Biochemist: The target is a bacterial response regulator, possibly a single domain of it: MAVDDSLITLKKIELLFQELNCEVTYQARTGREAVSAYATVRPDIVSMDISMPDMDGIEATKRIIKIDPKALIIMVTSHGQEQMVMDAIAAGAKGYVLKPVKQEKLQQVVNGIVKKYLSA

The starting design is this minibinder: SPEEDRAALEAALRRLVRRYGRNGRKIAEAIRAELANASPEDTTETLLRRIIREAARATGLSRRTIFRIFFYDIDINILRMVIGDAIEARR

The predicted pose of the binder on its target:
Amino acid sequence: MAVDDSLITLKKIELLFQELNCEVTYQARTGREAVSAYATVRPDIVSMDISMPDMDGIEATKRIIKIDPKALIIMVTSHGQEQMVMDAIAAGAKGYVLKPVKQEKLQQVVNGIVKKYLSA
Amino acid sequence: SPEEDRAALEAALRRLVRRYGRNGRKIAEAIRAELANASPEDTTETLLRRIIREAARATGLSRRTIFRIFFYDIDINILRMVIGDAIEARR
Repeated sequence: MAVDDSLITLKKIELLFQELNCEVTYQARTGREAVSAYATVRPDIVSMDISMPDMDGIEATKRIIKIDPKALIIMVTSHGQEQMVMDAIAAGAKGYVLKPVKQEKLQQVVNGIVKKYLSA
Repeated sequence: SPEEDRAALEAALRRLVRRYGRNGRKIAEAIRAELANASPEDTTETLLRRIIREAARATGLSRRTIFRIFFYDIDINILRMVIGDAIEARR
């Protein structure tokens, strides 16, 4: 699942995940949409933008973790949002990527999560 | 593995020492000391906040500056993984 209020950013994230052999099965444009869709979509990993209108990515993360305590959420952040990253850590996020999202960094973070939480 | 996670952190700490010299060494020592003192009652947040506080005390740098170094220079993803491993090792 990819969550961002920008259709351009959602497309970039989709293409980046495709390069990692990951399928984006759902795209949400708001935190509220992401929370509402989570249980039905059952994503292995959520890419969550931290700053969104209405419901921000930290609040969406808290609600998703309440639905599924094992949820694997990567926060997508911008420069100057370092304090919000601490709040995301407290909310239960497992990874953090800076915009603009680069393939090498996304691959590193995804691989670390897959290895630690999705390997059997 | 916890061993691979720790190796990644140690590589990042070596880069930190090369970049910041004495302050880099003080930060690396604070990280190592607090990871060794991890408790089963710790969360990722509580241990990370304690590491930041002790690194700031040791260097005289602000907690905000220490967090920026952890985010941009060490990689918060690497540090988070090692923190999680250290807590789990106590449980």

Structural biologist: Every structure and outcome here comes from prediction, not from measurement.

Biochemist: The first trial makes Asp5Phe in binder helix 1 and Gly84Asp in helix 5. Both old residues only graze target Lys116. Does this variant gain or lose affinity?

Structural biologist: It gains predicted affinity and becomes the parent sequence, the base for further edits. Phe5 lies against target Gly112 and Lys116, while Asp84 contacts that lysine and hydrogen-bonds to target Tyr117. Glycine probably leaves room for a flat ring, though either edit could account for the gain.

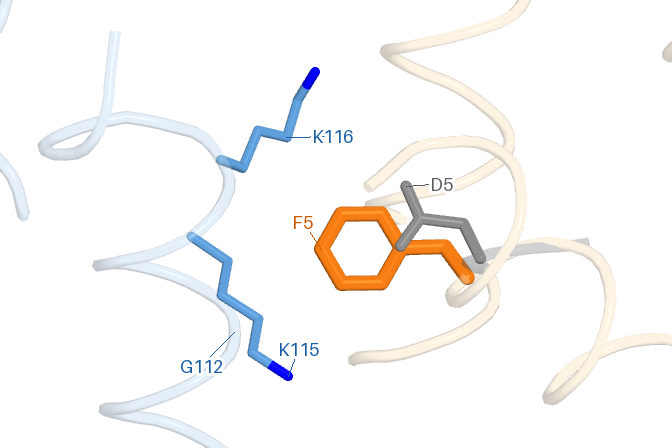
Asp5Phe beside target Gly112, Lys115 and Lys116, with the old side chain gray, the new one orange and target residues blue. In every panel, a dashed line is a polar contact in that particular model; the discussion ignores those that don't recur across predictions.

Biochemist: Next come Phe5Leu, Phe71Tyr in helix 4 and Ile76Leu in helix 5. On the target, Phe5 covers Gly112 and Lys116, Phe71 touches Val85, and Ile76 meets Ile89 and Tyr96. Is binding better, or not?

Structural biologist: It's predicted to be worse, so the parent sequence stays. Tyr71 adds target Leu98 and a hydrogen bond to Thr77, and Leu76 keeps the same partners, but Leu5 only skims target Lys116. Losing the ring may outweigh the additions.

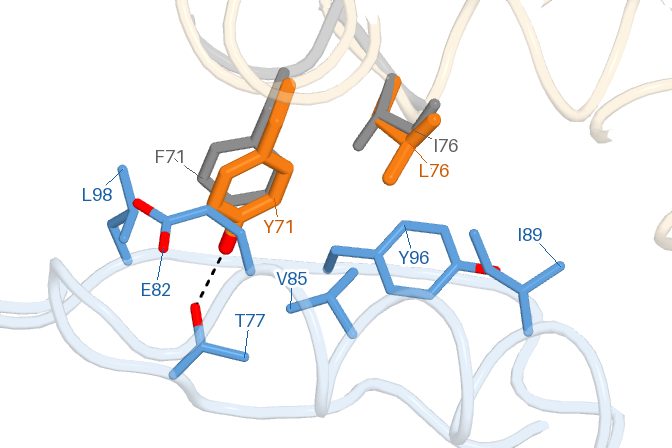
Phe71Tyr and Ile76Leu with target Thr77, Val85, Ile89, Tyr96 and Leu98.

Biochemist: Evaluate Asn77Lys, Arg80Tyr and Met81Tyr in helix 5. Asn77 and Arg80 hydrogen-bond to the target backbone at Tyr96 and Ala93, respectively, and Met81 touches target Gly112, Ile113, Lys116 and Tyr117.

Structural biologist: Predicted affinity decreases sharply, and the edits are dropped. The binder can't be placed reliably, so the new contacts are unknown. Lost backbone bonds or crowding by the rings are only guesses.

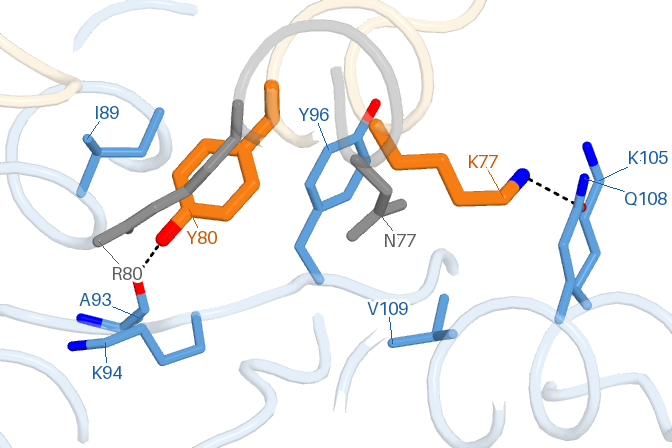
Asn77Lys and Arg80Tyr with target Ala93, Lys94, Tyr96 and Val109.

Biochemist: Now Pro40Ala in a loop, Glu45Ala in helix 3, and Arg80Met. Pro40 has no lasting contact, Glu45 touches target Ala90, and Arg80 bonds to target Ala93 and Tyr96 beside Lys94. Does this retain, exceed or fall short of the parent sequence's binding?

Structural biologist: It exceeds it in the prediction, and all three edits carry forward. Ala45 rests against target Ile89 and Ala90, and Met80 against Ile89 and Lys94. Nonpolar side chains plausibly suit this patch, and removing arginine may relieve repulsion from the lysine.

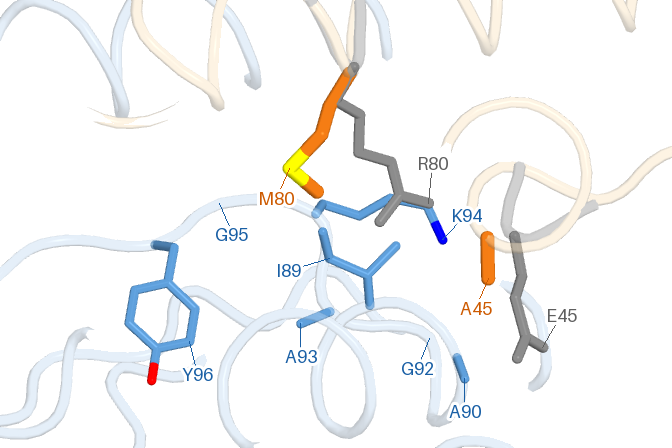
Arg80Met and Glu45Ala with target Ile89, Ala90 and Lys94.

Biochemist: Do Phe67Met, Ile76Leu and Asp85Asn make the binder stickier? Phe67, in helix 4, touches target Glu82 and Val85. In helix 5, Ile76 now just brushes target Ile89 and Tyr96, and Asp85 forms a salt bridge with target Lys116.

Structural biologist: No, it's predicted to be far less sticky, and none is kept. Met67 retains the same partners, Leu76 grazes target Val85 and Tyr96, and Asn85 replaces the salt bridge with a hydrogen bond. Binder Glu4 also loses its bridge to target Lys115, so weaker charge pairing may contribute.

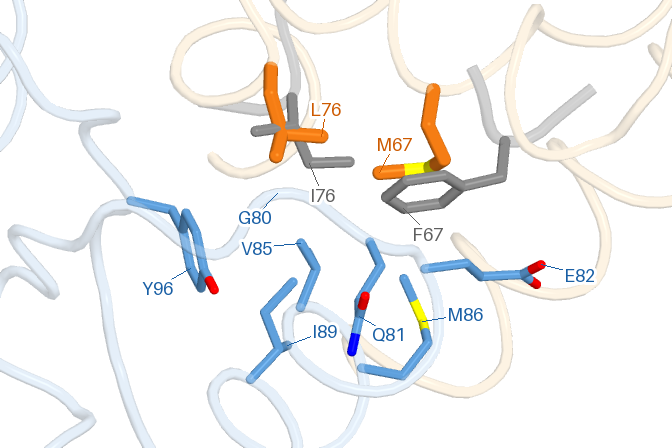
Phe67Met and Ile76Leu with target Glu82, Val85, Ile89 and Tyr96.

Biochemist: Take Ala45Gln and Arg49Phe in helix 3, where Ala45 meets target Ile89 and Ala90, and Arg49 lies against target Met86. Is affinity gained or lost?

Structural biologist: Much predicted affinity is lost, so the parent sequence stands. Gln45 adds a hydrogen bond to the backbone of target Ile89, and Phe49 still touches Met86. However, binder Thr44, Leu48 and Met80 lose target Ile89, Met86 and Lys94, respectively. The new side chains may shift the fit, despite fresh contacts elsewhere.

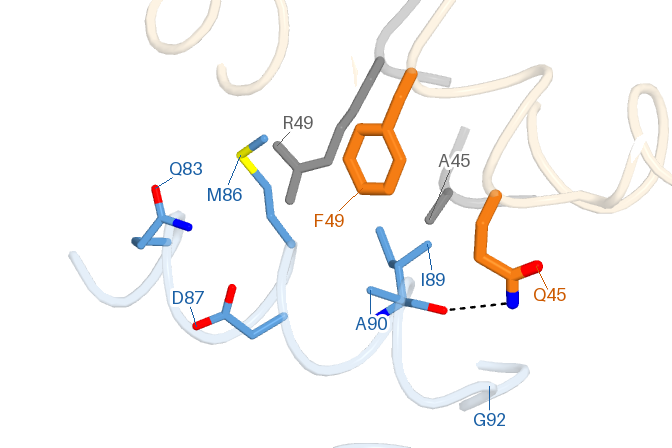
Ala45Gln and Arg49Phe with target Met86, Ile89 and Ala90.

Biochemist: Is binding better after Phe5Asn and Met81Leu? Both old residues contact target Gly112 and Lys116, and Met81 also reaches Ile113.

Structural biologist: Not better; predicted binding is about unchanged, and the parent sequence stays. Asn5 makes no consistent contact, while Leu81 keeps target Gly112 and Lys116. Leucine might offset the missing ring, but the contacts don't explain the tie.

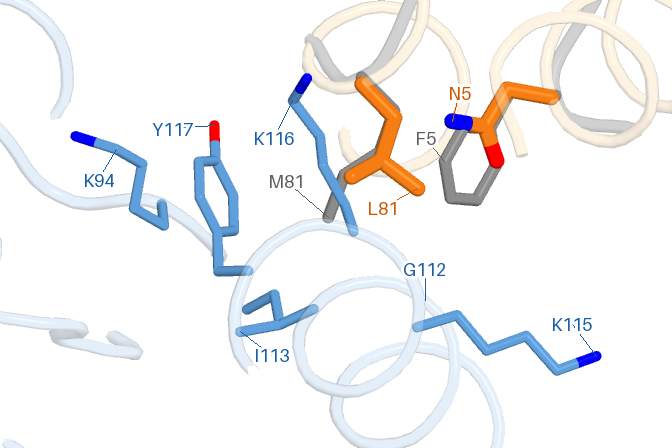
Met81Leu and Phe5Asn with target Gly112, Ile113 and Lys116.

Biochemist: What is the effect of Met81Tyr with Asp85Tyr? Met81 sits against target Gly112, Ile113 and Lys116, and Asp85 pairs with that lysine's charge.

Structural biologist: Computed affinity decreases greatly, and both are discarded. Tyr81 touches only target Gly112, and Tyr85 leans on Lys116 without a salt bridge. The lost charge, a poorly fitting ring at binder position 81, or both could be responsible.

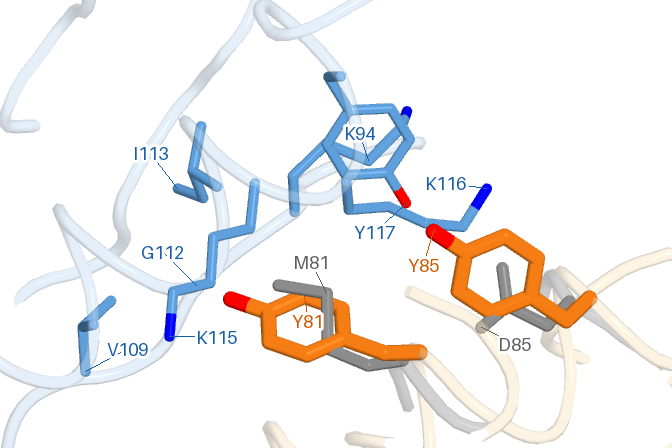
Met81Tyr and Asp85Tyr with target Gly112, Ile113 and Lys116.

Biochemist: Consider Phe5Leu and Leu48His. Phe5 covers target Gly112 and Lys116, and Leu48, in helix 3, touches target Met86. Does the variant match, exceed or fall short of the parent sequence?

Structural biologist: Its predicted binding falls short, so neither stays. Leu5 only brushes target Lys116, His48 still meets Met86, and binder Asp84 loses a salt bridge to that lysine. Reduced packing may hurt, as may putting polar histidine against methionine.

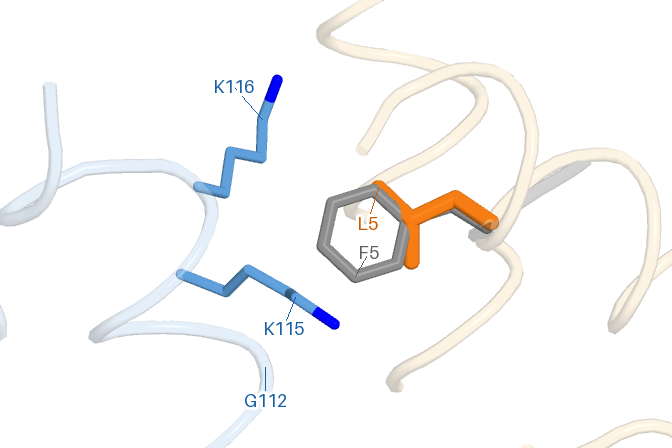
Phe5Leu with target Gly112, Lys115 and Lys116.

Biochemist: Do Thr44Ile and Met81Leu make it stickier? Thr44, in helix 3, touches target Ile89, and Met81 contacts target Gly112, Ile113 and Lys116.

Structural biologist: Yes, stickier by prediction, and this becomes the parent sequence. Ile44 spans target Ile89 and Lys94, Leu81 keeps Gly112 and Lys116, and binder Phe5 adds target Lys115. Isoleucine probably suits the nonpolar surface, including the lysine's carbon chain, better than threonine, though neither edit is tested alone.

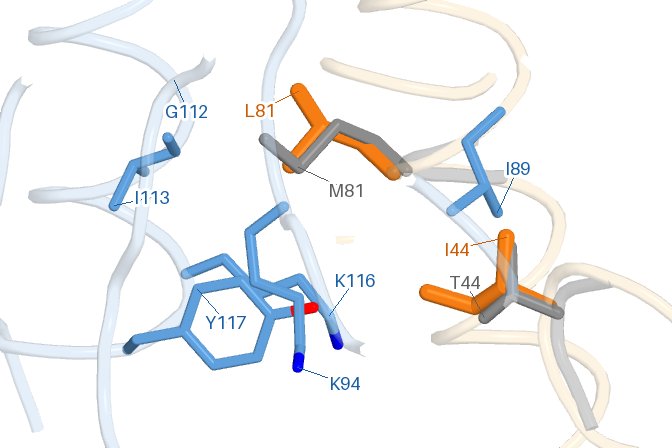
Met81Leu and Thr44Ile with target Ile89, Lys94, Gly112 and Lys116.

Biochemist: Next are Phe5Tyr, Met80Asp and Asp84Tyr. On the target, Phe5 covers Gly112, Lys115 and Lys116, Met80 touches Ile89 and Lys94, and Asp84 meets Lys116 and bonds to Tyr117. Does it gain or lose affinity?

Structural biologist: It loses predicted affinity heavily and is set aside. Tyr5 keeps only target Lys116, Asp80 skims Ile89 and Tyr96, and Tyr84 keeps its neighbors without the hydrogen bond. Binder Ile44 also loses its partners, suggesting that a charge at position 80 disturbs the nonpolar patch.

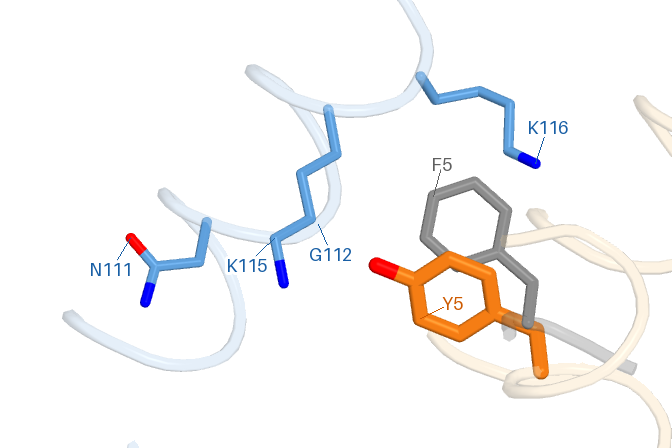
Phe5Tyr with target Gly112, Lys115 and Lys116.

Biochemist: Is binding better with Glu4Trp and Asp84Trp? Glu4, in helix 1, forms a salt bridge with target Lys115, and Asp84 contacts target Lys116 and Tyr117.

Structural biologist: No, modelled binding is worse, and the parent sequence remains. Trp4 lies against target Gln108 and Gly112, and Trp84 against target Leu72, Lys94 and Lys116. The old salt bridge and hydrogen bond vanish, along with binder Phe5's contacts. Trp4 may be displacing its neighbor.

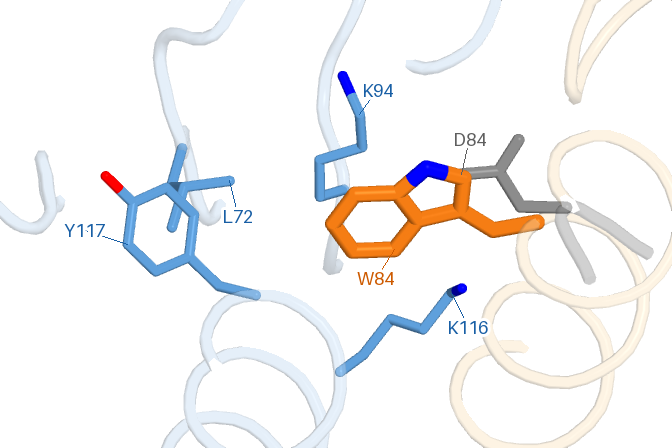
Asp84Trp with target Leu72, Lys94, Lys116 and Tyr117.

Biochemist: Evaluate Glu4Lys and Phe71Met. Glu4 pairs with target Lys115, and Phe71 now contacts target Val85, Tyr96 and Leu98.

Structural biologist: There's no discernible effect on predicted affinity, and neither is adopted. Lys4 finds no stable partner, while Met71 keeps target Tyr96 and Leu98. That suggests this salt bridge is dispensable and methionine can stand in for the ring.

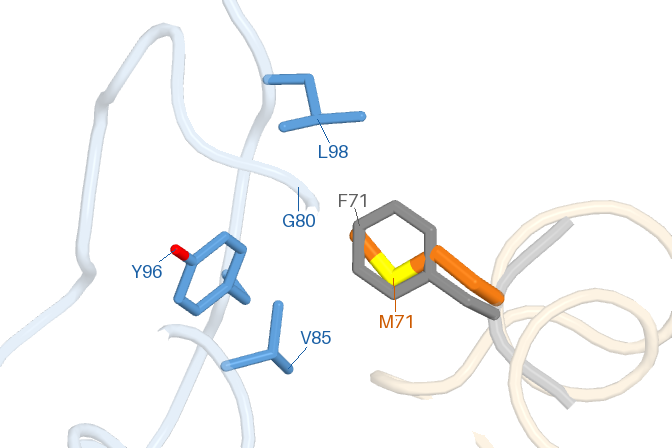
Phe71Met with target Val85, Tyr96 and Leu98.

Biochemist: Now Ala45Gly and Met80Arg. Ala45 touches target Ile89 and Ala90, and Met80 touches target Ile89 and Lys94. Does binding hold level with the parent sequence, exceed it or fall short?

Structural biologist: It's predicted to fall far short, so both are dropped. Gly45 only grazes target Met86 and Ile89. Arg80 hydrogen-bonds to target Tyr117 and the Ala93 backbone, but sits near positive Lys94. Repulsion and the missing alanine methyl may outweigh those bonds.

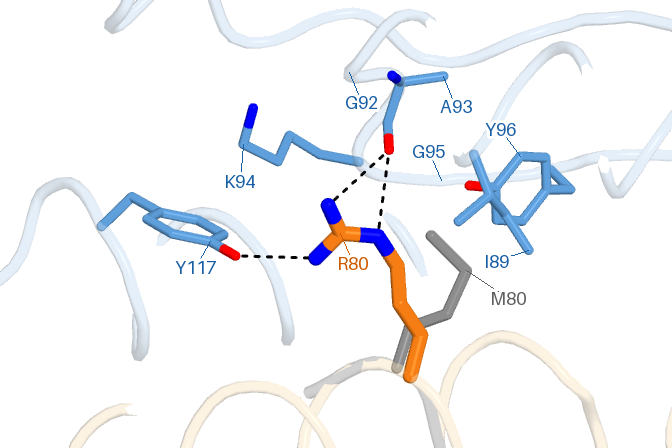
Met80Arg with target Ile89, Ala93, Lys94 and Tyr117.

Biochemist: Is it stickier with Ile44Trp and Asp75Lys? Ile44 contacts target Ile89 and Lys94, and Asp75, in a loop, forms a salt bridge with target Lys105.

Structural biologist: No, it's expected to be much less sticky, and neither is kept. No dependable bound arrangement emerges to show new contacts. Tryptophan may be too large, and the reversed charge could repel target Lys105.

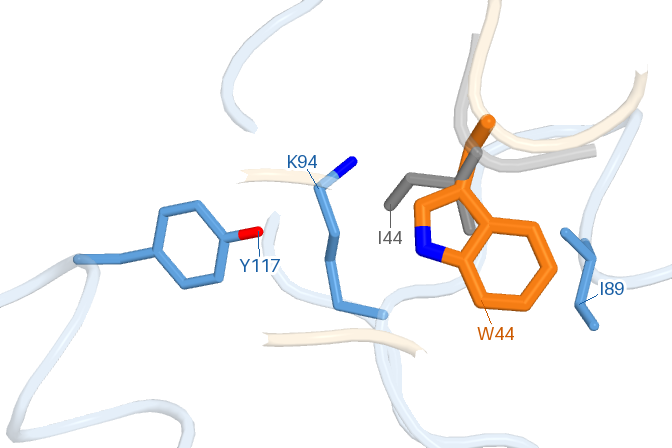
Ile44Trp with target Ile89, Lys94 and Tyr117.

Biochemist: Take Leu48Glu and Leu81Gly. Leu48 touches target Met86, and Leu81 meets target Gly112 and Lys116. Is affinity gained or lost?

Structural biologist: The predicted loss is large, and the parent sequence stays. Glu48 has no persistent contact, and Gly81 scarcely reaches target Lys116. Removing nonpolar packing at both sites is the likely cause.

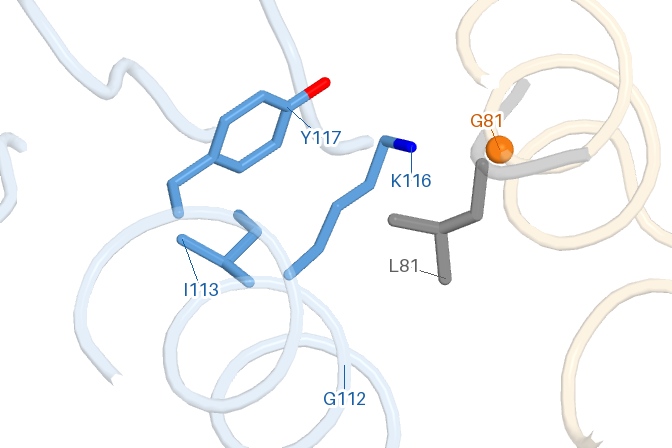
Leu81Gly with target Gly112, Ile113 and Lys116.

Biochemist: Which design is best overall?

Structural biologist: The one carrying Asp5Phe, Pro40Ala, Thr44Ile, Glu45Ala, Arg80Met, Met81Leu and Gly84Asp. Its interface is confidently modelled, and it's predicted to bind far better than the start: SPEEFRAALEAALRRLVRRYGRNGRKIAEAIRAELANASAEDTIATLLRRIIREAARATGLSRRTIFRIFFYDIDINILMLVIDDAIEARR

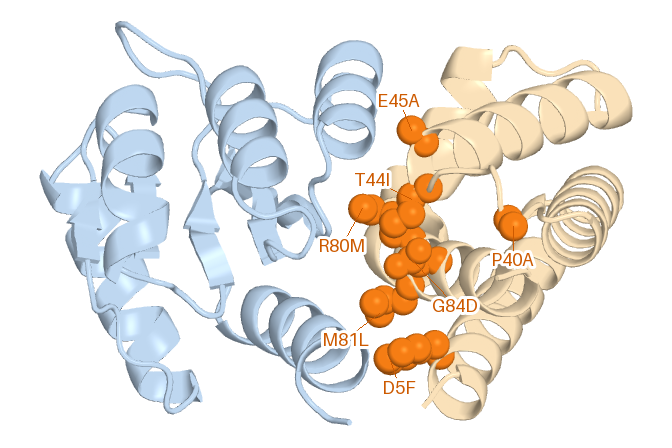
The final complex, with the target pale blue, the binder pale orange and side chains that differ from the start as orange spheres.

Biochemist: What does this target want from a binder?

Structural biologist: The edits come in groups, so individual preferences are inferences. The predictions favor nonpolar side chains around target Met86, Ile89 and Ala90: binder Ile44, Leu48 and Met80, with a small alanine at 45. Binder Phe67 and Phe71 cover target Val85, with methionine apparently tolerated at 71. Against target Gly112 and Lys116, they favor binder Phe5, though one variant holds level without it, and leucine or methionine at 81.

They also favor keeping polar partners: binder Asp75 for target Lys105, Asp85 and Glu88 for target Lys116, Asp84 for target Tyr117, and Asn77 for the target backbone at Tyr96. On the binder, they argue against charge at 48 or 80, lysine at 75 or 77, glycine at 45 or 81, and bulky rings at 44, 81, 84 or 85.